The binder covers a mostly helical face of the target, a polymerase nucleotidyl transferase domain-containing protein. A helix near the N-terminus and a second from further along the chain supply most of this surface, mixing charged side chains with tyrosines and leucines, and loops form one edge. The binder is an antibody Fv with a heavy chain (HC) and a light chain (LC). All structures and binding effects described here are model predictions, and none is an experimental finding.

Target sequence: MTKIEKIKTRLREQVSYLKKQYHIKTLGIFGSYVRGEETPNSDLDILVEFESEYHFGLLTFCRLENYLSDLLGVQVDLVMKDSLKPKIGEQILSEVIYL

Starting design: VH: EVQLQQSGAELVKPGASVKLSCTASGFDYDDYLLHWVKQRPEQGLEWIGRIDTGKGTPKYDPKFQGKATITADTSSNTAYLQLSSLTSEDTAVYYCARIMSSSYWGQGTTLTVSS VL: DIVLTQSQKFMSTSVGDRVSVTCKASQNVFIALAWYQQKPGQSPKALIYSASIRQSGVPDRFTGSGSGTDFTLTISNVQSEDLAEYFCQQAGSFPRTFGGGTKLEIK

Numbering runs sequentially along each chain, not by an antibody scheme. Binder residues always carry HC or LC, and residues without a prefix belong to the target.

In the starting design, CDR-H1 sets acidic side chains against K6 and R10, while CDR-H2 reaches the loop at N41 and D43. In the middle, HC L33 pairs its backbone with G73, HC M100 rests on Y67, D70 and L71, and HC R50 and LC R96 form salt bridges with D70. The light chain also covers the stretch from E13 to Y22 and reaches T60, R63 and N66.

Round 1 makes the edits HC D31H in CDR-H1 and LC S52R in CDR-L2. With these, the binder likely ranks above the starting design. HC D31 gives up a salt bridge with R10, and the histidine lies against P40 instead. LC S52 only grazes Y17, whereas the arginine is long enough to pack on the ring. The rest of CDR-H1 adjusts: HC Y29 meets V74, HC D30 forms a salt bridge with K3, and HC Y32 lets go of K3 and P40. The added packing may outweigh the lost charge pair, though neither edit can be credited alone. Both are carried forward.

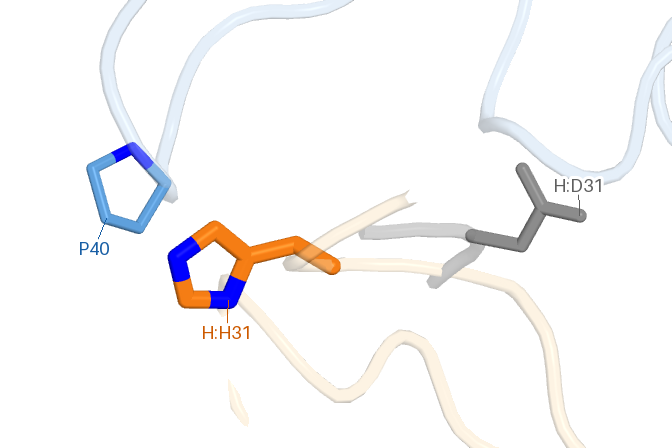
HC D31H near P40, with the old binder laid onto the new pose, the old side chain in gray, the new one in orange and the target's residues in blue. Each close-up shows one of several predicted models, with close polar atoms joined by dashes; the text follows the consensus of the predictions, so the two can differ.

Round 2 tries HC G54R in CDR-H2 with LC S50R in CDR-L2. This variant's predicted grip on the target is far looser than before. HC G54 sits at the fringe of P40 and N41, and LC S50 hydrogen-bonds to Q14 and Y67. The model cannot place the variant with confidence, so there are no new contacts to compare. Both edits put a long, charged side chain where a very small one stood, which makes crowding a plausible cause at either site. Neither is kept.

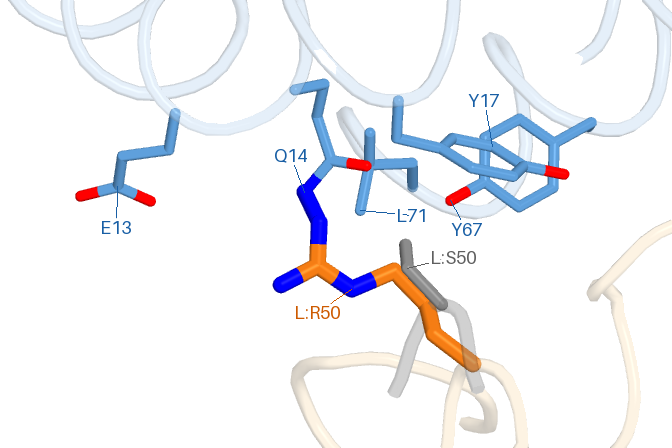
LC S50R with E13, Q14, Y17, Y67 and L71.

Round 3 tests LC S93G alone, in CDR-L3, and the computed verdict is beneficial. Serine and glycine both merely brush R63, so the differences lie nearby. The backbone of LC G92 gains a hydrogen bond to N66 and LC I2 settles against R63, while LC N28 loses its backbone hydrogen bond to that arginine. Glycine allows backbone angles that other residues resist, and it may let the loop fit the helix better. The edit joins the best design so far.

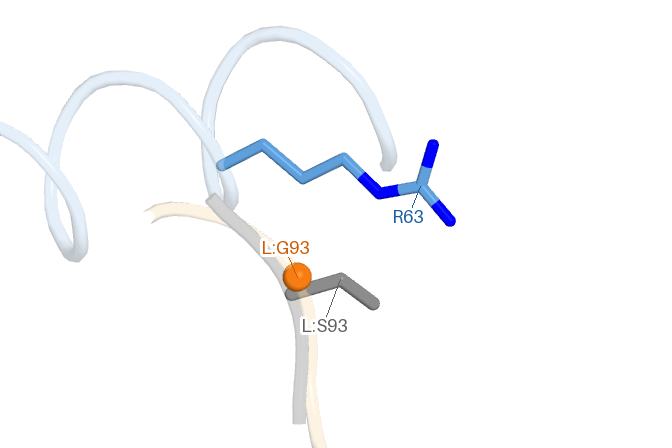
LC S93G beside R63.

Round 4 pairs HC M100P in CDR-H3 with LC I31L in CDR-L1. Compared with the best design so far, the pair is predicted to reduce affinity sharply. The methionine spans Y67, D70 and L71, but proline reaches only D70, and neighboring HC I99 loses its contact there. The leucine keeps Y17 and Q21 but misses Y22 and Y67, which the isoleucine touches. Both edits thus withdraw from Y67, suggesting that this hydrophobic patch needs side chains of the right reach and shape. Both are dropped.

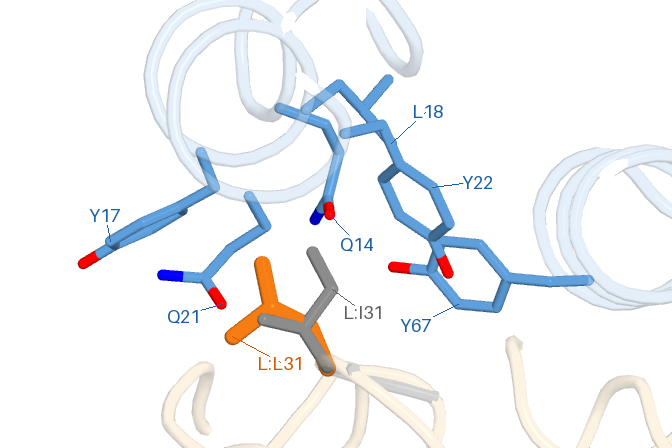
LC I31L among Q14, Y17, L18, Q21, Y22 and Y67.

Round 5 combines HC Y29M in CDR-H1 with LC G93A. With these edits, the binder likely ranks far below the best design so far. HC Y29 packs against K3 and V74 and hydrogen-bonds to the backbone of L72, while LC G93 has little direct contact. No reliable pose emerges for the variant. Methionine lacks both the ring and the hydroxyl of tyrosine, and alanine restricts the backbone more than glycine does, so either could contribute. The pair is set aside.

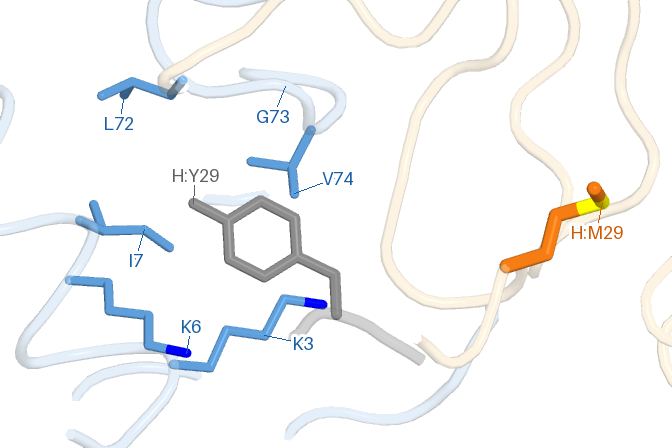
HC Y29M near K3, I7, L72, G73 and V74, with the variant laid onto the earlier design's pose.

Round 6 makes the single edit LC A91G in CDR-L3. The variant's modelled grip is about as tight as before. The alanine methyl rests on D70, and glycine leaves only glancing contact with N66, Y67 and D70. That small piece of packing appears to matter little. LC A91 stays.

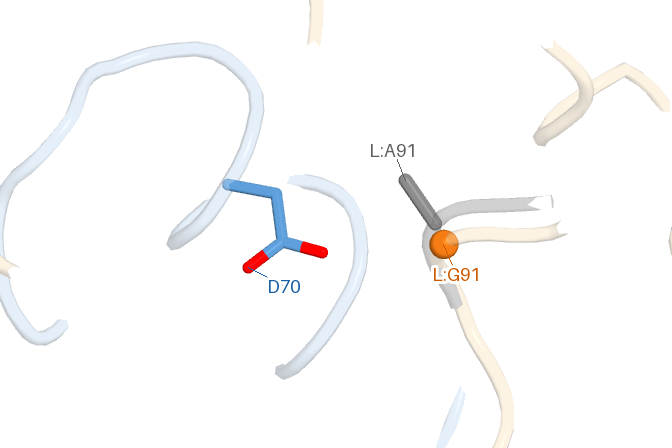
LC A91G beside D70.

Round 7 brings in HC G54W and the framework edit LC Y49L. The computed verdict is strongly detrimental. Where glycine hardly meets the target, tryptophan spreads over E38, T39 and P40. However, HC H31 loses P40, and HC S101 loses its hydrogen bond to the backbone of L71. LC Y49 packs on L71 as well, and the leucine replacing it finds no steady contact. The large ring may displace neighboring loops, or the loosened hold on L71 may be the main cost. Neither edit goes forward.

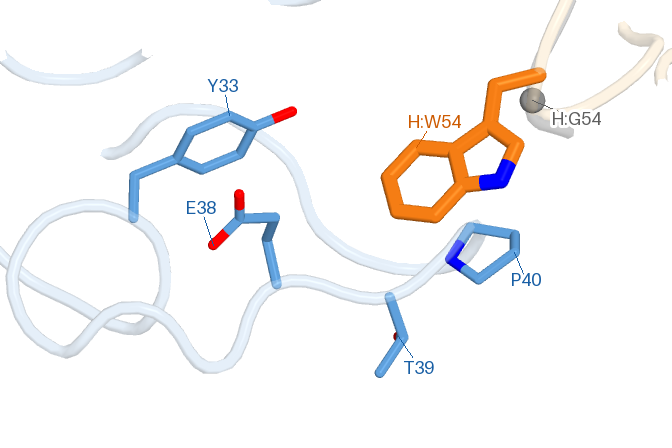
HC G54W with Y33, E38, T39 and P40.

Round 8 tests LC R52F. Compared with the best design so far, it is predicted to preserve affinity. Phenylalanine lies on Y17 as the arginine does. Elsewhere LC Y49 gains a hydrogen bond to E13 and LC I31 loses touch with Y22. Since a neutral ring serves about as well, this position probably offers a surface for Y17 more than a useful charge. LC R52 is retained.

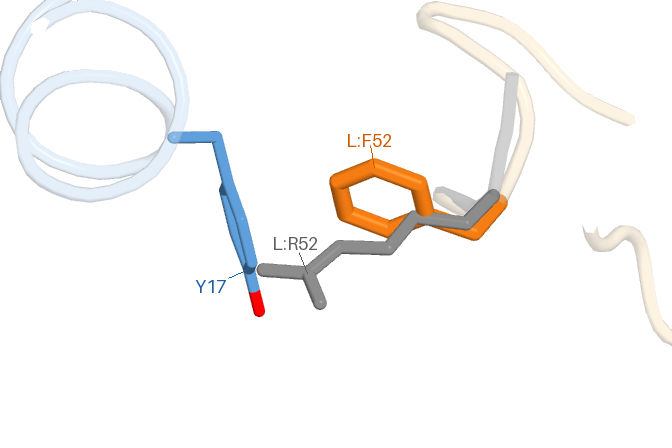
LC R52F against Y17.

Round 9 joins HC S101D in CDR-H3 with LC G93L. With these edits, the binder likely ranks below the best design so far. The aspartate forms a salt bridge with R10 in place of the serine's hydrogen bond to the backbone of L71, and HC Y29 loses its bond to the backbone of L72. The leucine only skims R63 and N66, and LC I2 leaves R63, although LC F94 and LC R96 gain contact with N66. A charged aspartate cannot donate a hydrogen bond as serine can, so the salt bridge may be a poor trade, but losing the glycine could also explain the result. Both edits are discarded.

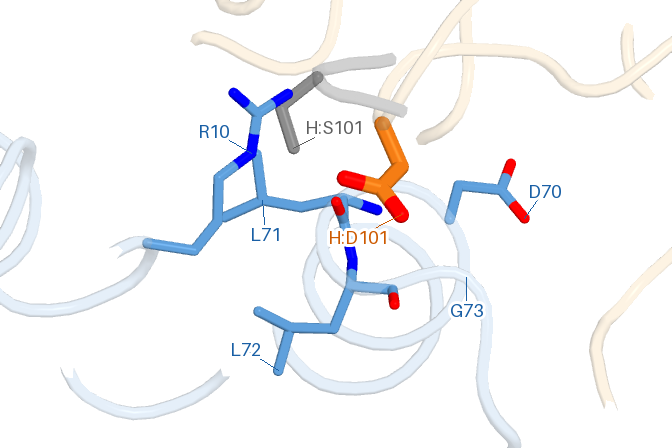
HC S101D with R10, D70, L71, L72 and G73.

Round 10 introduces HC S102T in CDR-H3 and LC I53T in CDR-L2. The variant's predicted grip is tighter than before. HC S102 scarcely reaches L71, while threonine, with its extra methyl, packs on R10. LC I53 packs on Q14, and its replacement hydrogen-bonds to that polar side chain as LC S50 gives up its own bond there. HC D28 shifts its salt bridge from K6 to R10, HC Y29 gains I7, and HC S101 pairs backbone to backbone with L71. A closer fit around R10 and a polar partner for Q14 are both plausible contributors. The two edits are carried forward together.

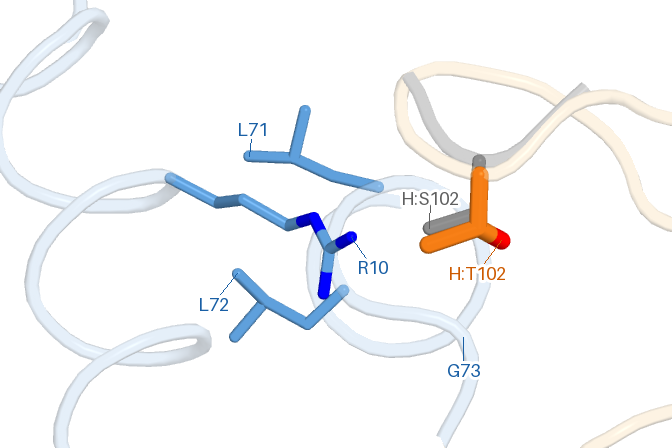
HC S102T with R10, L71, L72 and G73.

Round 11 tries HC Y32R in CDR-H1 with HC G54Y. The computed verdict is heavily detrimental. HC Y32 only brushes G73, whereas the arginine hydrogen-bonds to the backbone of P40 and S42 and pairs its own backbone with G73. The new tyrosine packs on P40, which glycine hardly reaches. Meanwhile HC D28 loses its salt bridge with R10, and HC Y29 loses both R10 and I7. The gains on the loop seem to draw CDR-H1 away from the helix. Arginine, tryptophan and tyrosine at HC 54 all appear in much poorer variants, though always beside another edit. This pair is not kept.

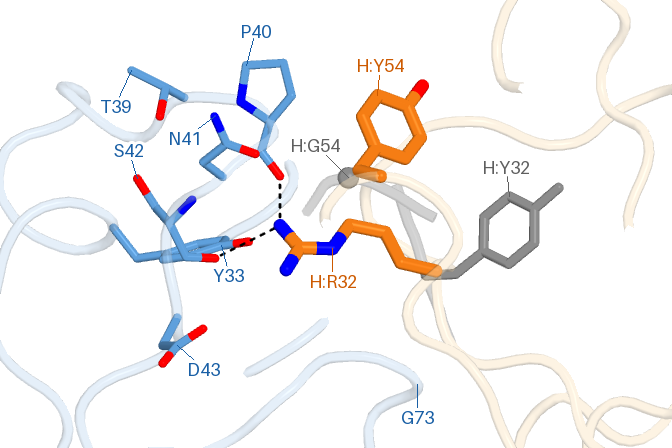
HC Y32R and HC G54Y with Y33, T39, P40, N41, S42, D43 and G73.

Round 12 combines HC T102M with LC A32K in CDR-L1. Compared with the best design so far, these edits are predicted to reduce affinity greatly. Methionine packs on R10 as threonine does, but the R10 bonds from HC D28 and HC Y29 disappear. The lysine keeps the alanine's contact with Y67 and adds packing and a hydrogen bond with Y22. The longer methionine may disturb the arrangement around R10, and the lysine may pay for placing a charge among aromatic rings. Both are dropped.

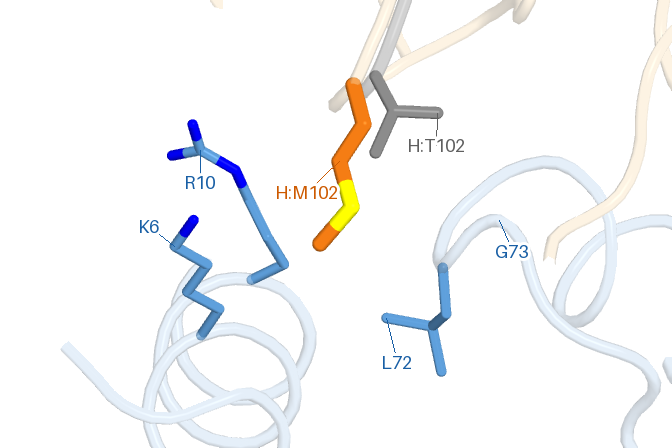
HC T102M with K6, R10, L72 and G73.

Round 13 makes the edit LC N28V in CDR-L1. With it, the binder likely ranks alongside the best design so far. Asparagine and valine both sit at the margin of R63, and LC S67 loses a hydrogen bond to Q21 at no evident cost. The position appears too peripheral for this swap to matter. LC N28 stays.

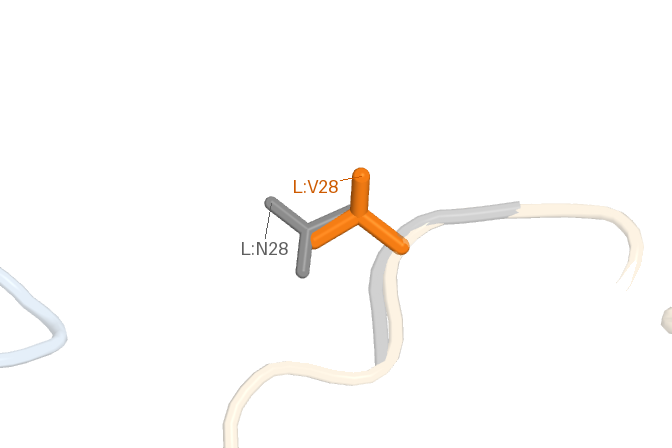
LC N28V, with no target residue close enough to be drawn.

Round 14 pairs two conservative edits, HC D28E in CDR-H1 and LC Y49F. The variant's modelled grip is looser than before. Glutamate keeps the packing on K6 and the salt bridge with R10, and adds packing on R10. Phenylalanine stays on L71 but has no hydroxyl for E13. The backbone hydrogen bonds from HC H31 to K3 and from HC S101 to L71 are also lost. The longer acid may nudge the heavy-chain loops out of position. The missing hydroxyl could count too, although gaining the E13 bond in round 8 comes with no net benefit. Neither edit is kept.

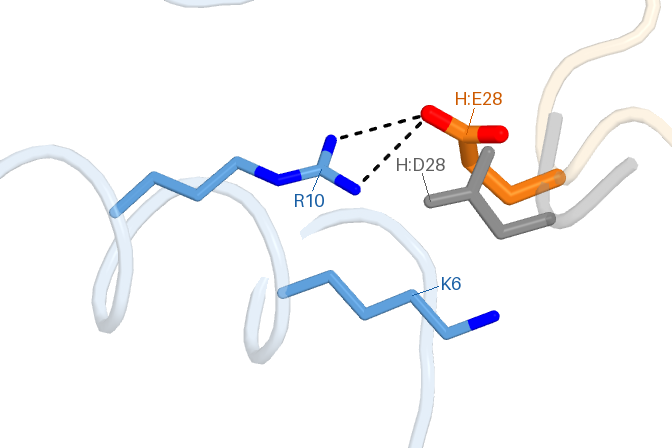
HC D28E with K6 and R10.

Round 15 tests HC Y29F with LC R52S, and the computed verdict is severely detrimental. HC Y29 packs on K3, I7, G73 and V74 and hydrogen-bonds to R10 and the backbone of L72, while LC R52 lies on Y17. The variant has no trustworthy pose. Phenylalanine keeps the ring but lacks the hydroxyl, and serine is probably too short to cover Y17. Because the starting design holds a pose with LC S52, suspicion falls more on HC Y29F, though no variant isolates it. Both are left out.

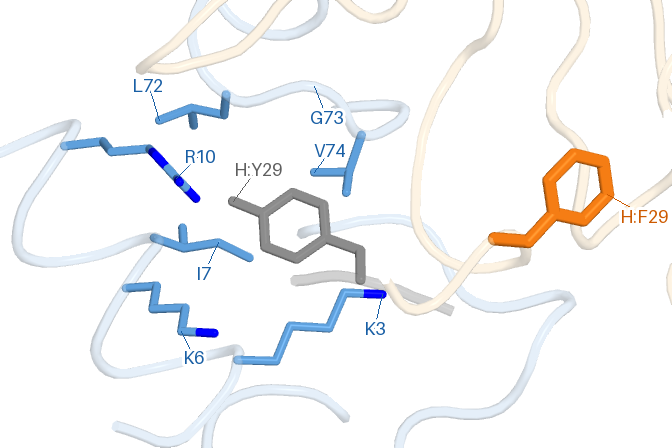
HC Y29F near K3, I7, R10, L72, G73 and V74, with the variant laid onto the earlier design's pose.

The best design overall is the one from round 10, carrying HC D31H, HC S102T, LC S52R, LC I53T and LC S93G. It is predicted to bind far better than the starting design, and its interface is modelled with confidence.

Final design: VH: EVQLQQSGAELVKPGASVKLSCTASGFDYDHYLLHWVKQRPEQGLEWIGRIDTGKGTPKYDPKFQGKATITADTSSNTAYLQLSSLTSEDTAVYYCARIMSTSYWGQGTTLTVSS VL: DIVLTQSQKFMSTSVGDRVSVTCKASQNVFIALAWYQQKPGQSPKALIYSARTRQSGVPDRFTGSGSGTDFTLTISNVQSEDLAEYFCQQAGGFPRTFGGGTKLEIK

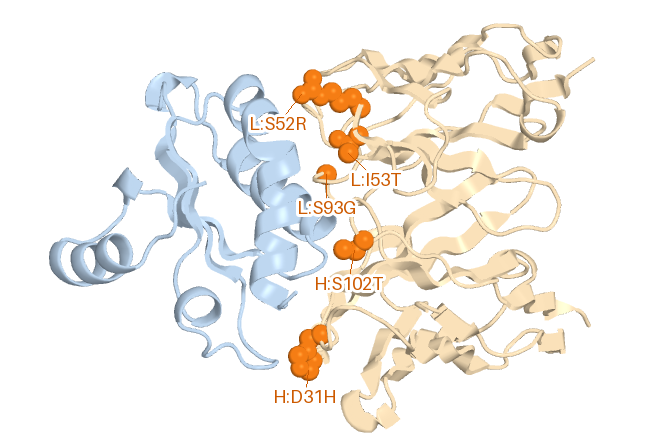
The whole final complex, with the target in pale blue, the binder in pale orange and the side chains that differ from the start as orange spheres.

The predictions favor a binder that holds R10 and the stretch from D70 to V74 together. That points to tyrosine at HC 29, with both ring and hydroxyl, a short acid at HC 28, and small hydroxyl-bearing residues at HC 101 and HC 102. HC L33 pairs with the G73 backbone, and LC R96 supplies a positive partner for D70. The patch formed by Y17, Y67 and L71 appears to prefer well-fitted hydrophobic packing from HC M100, LC I31, LC A32 and LC Y49. Arginine or phenylalanine at LC 52 covers Y17, threonine at LC 53 suits Q14, and glycine is favored at LC 93. LC 28 and LC 91 tolerate the modest changes tried.

The predictions argue against long or bulky side chains at HC 54, HC 102, LC 32 and LC 50, against proline at HC 100, and against new contacts on the P40 loop that come at the expense of R10 or L71. These cautions come from paired edits, so each is less certain than the outcome of its pair.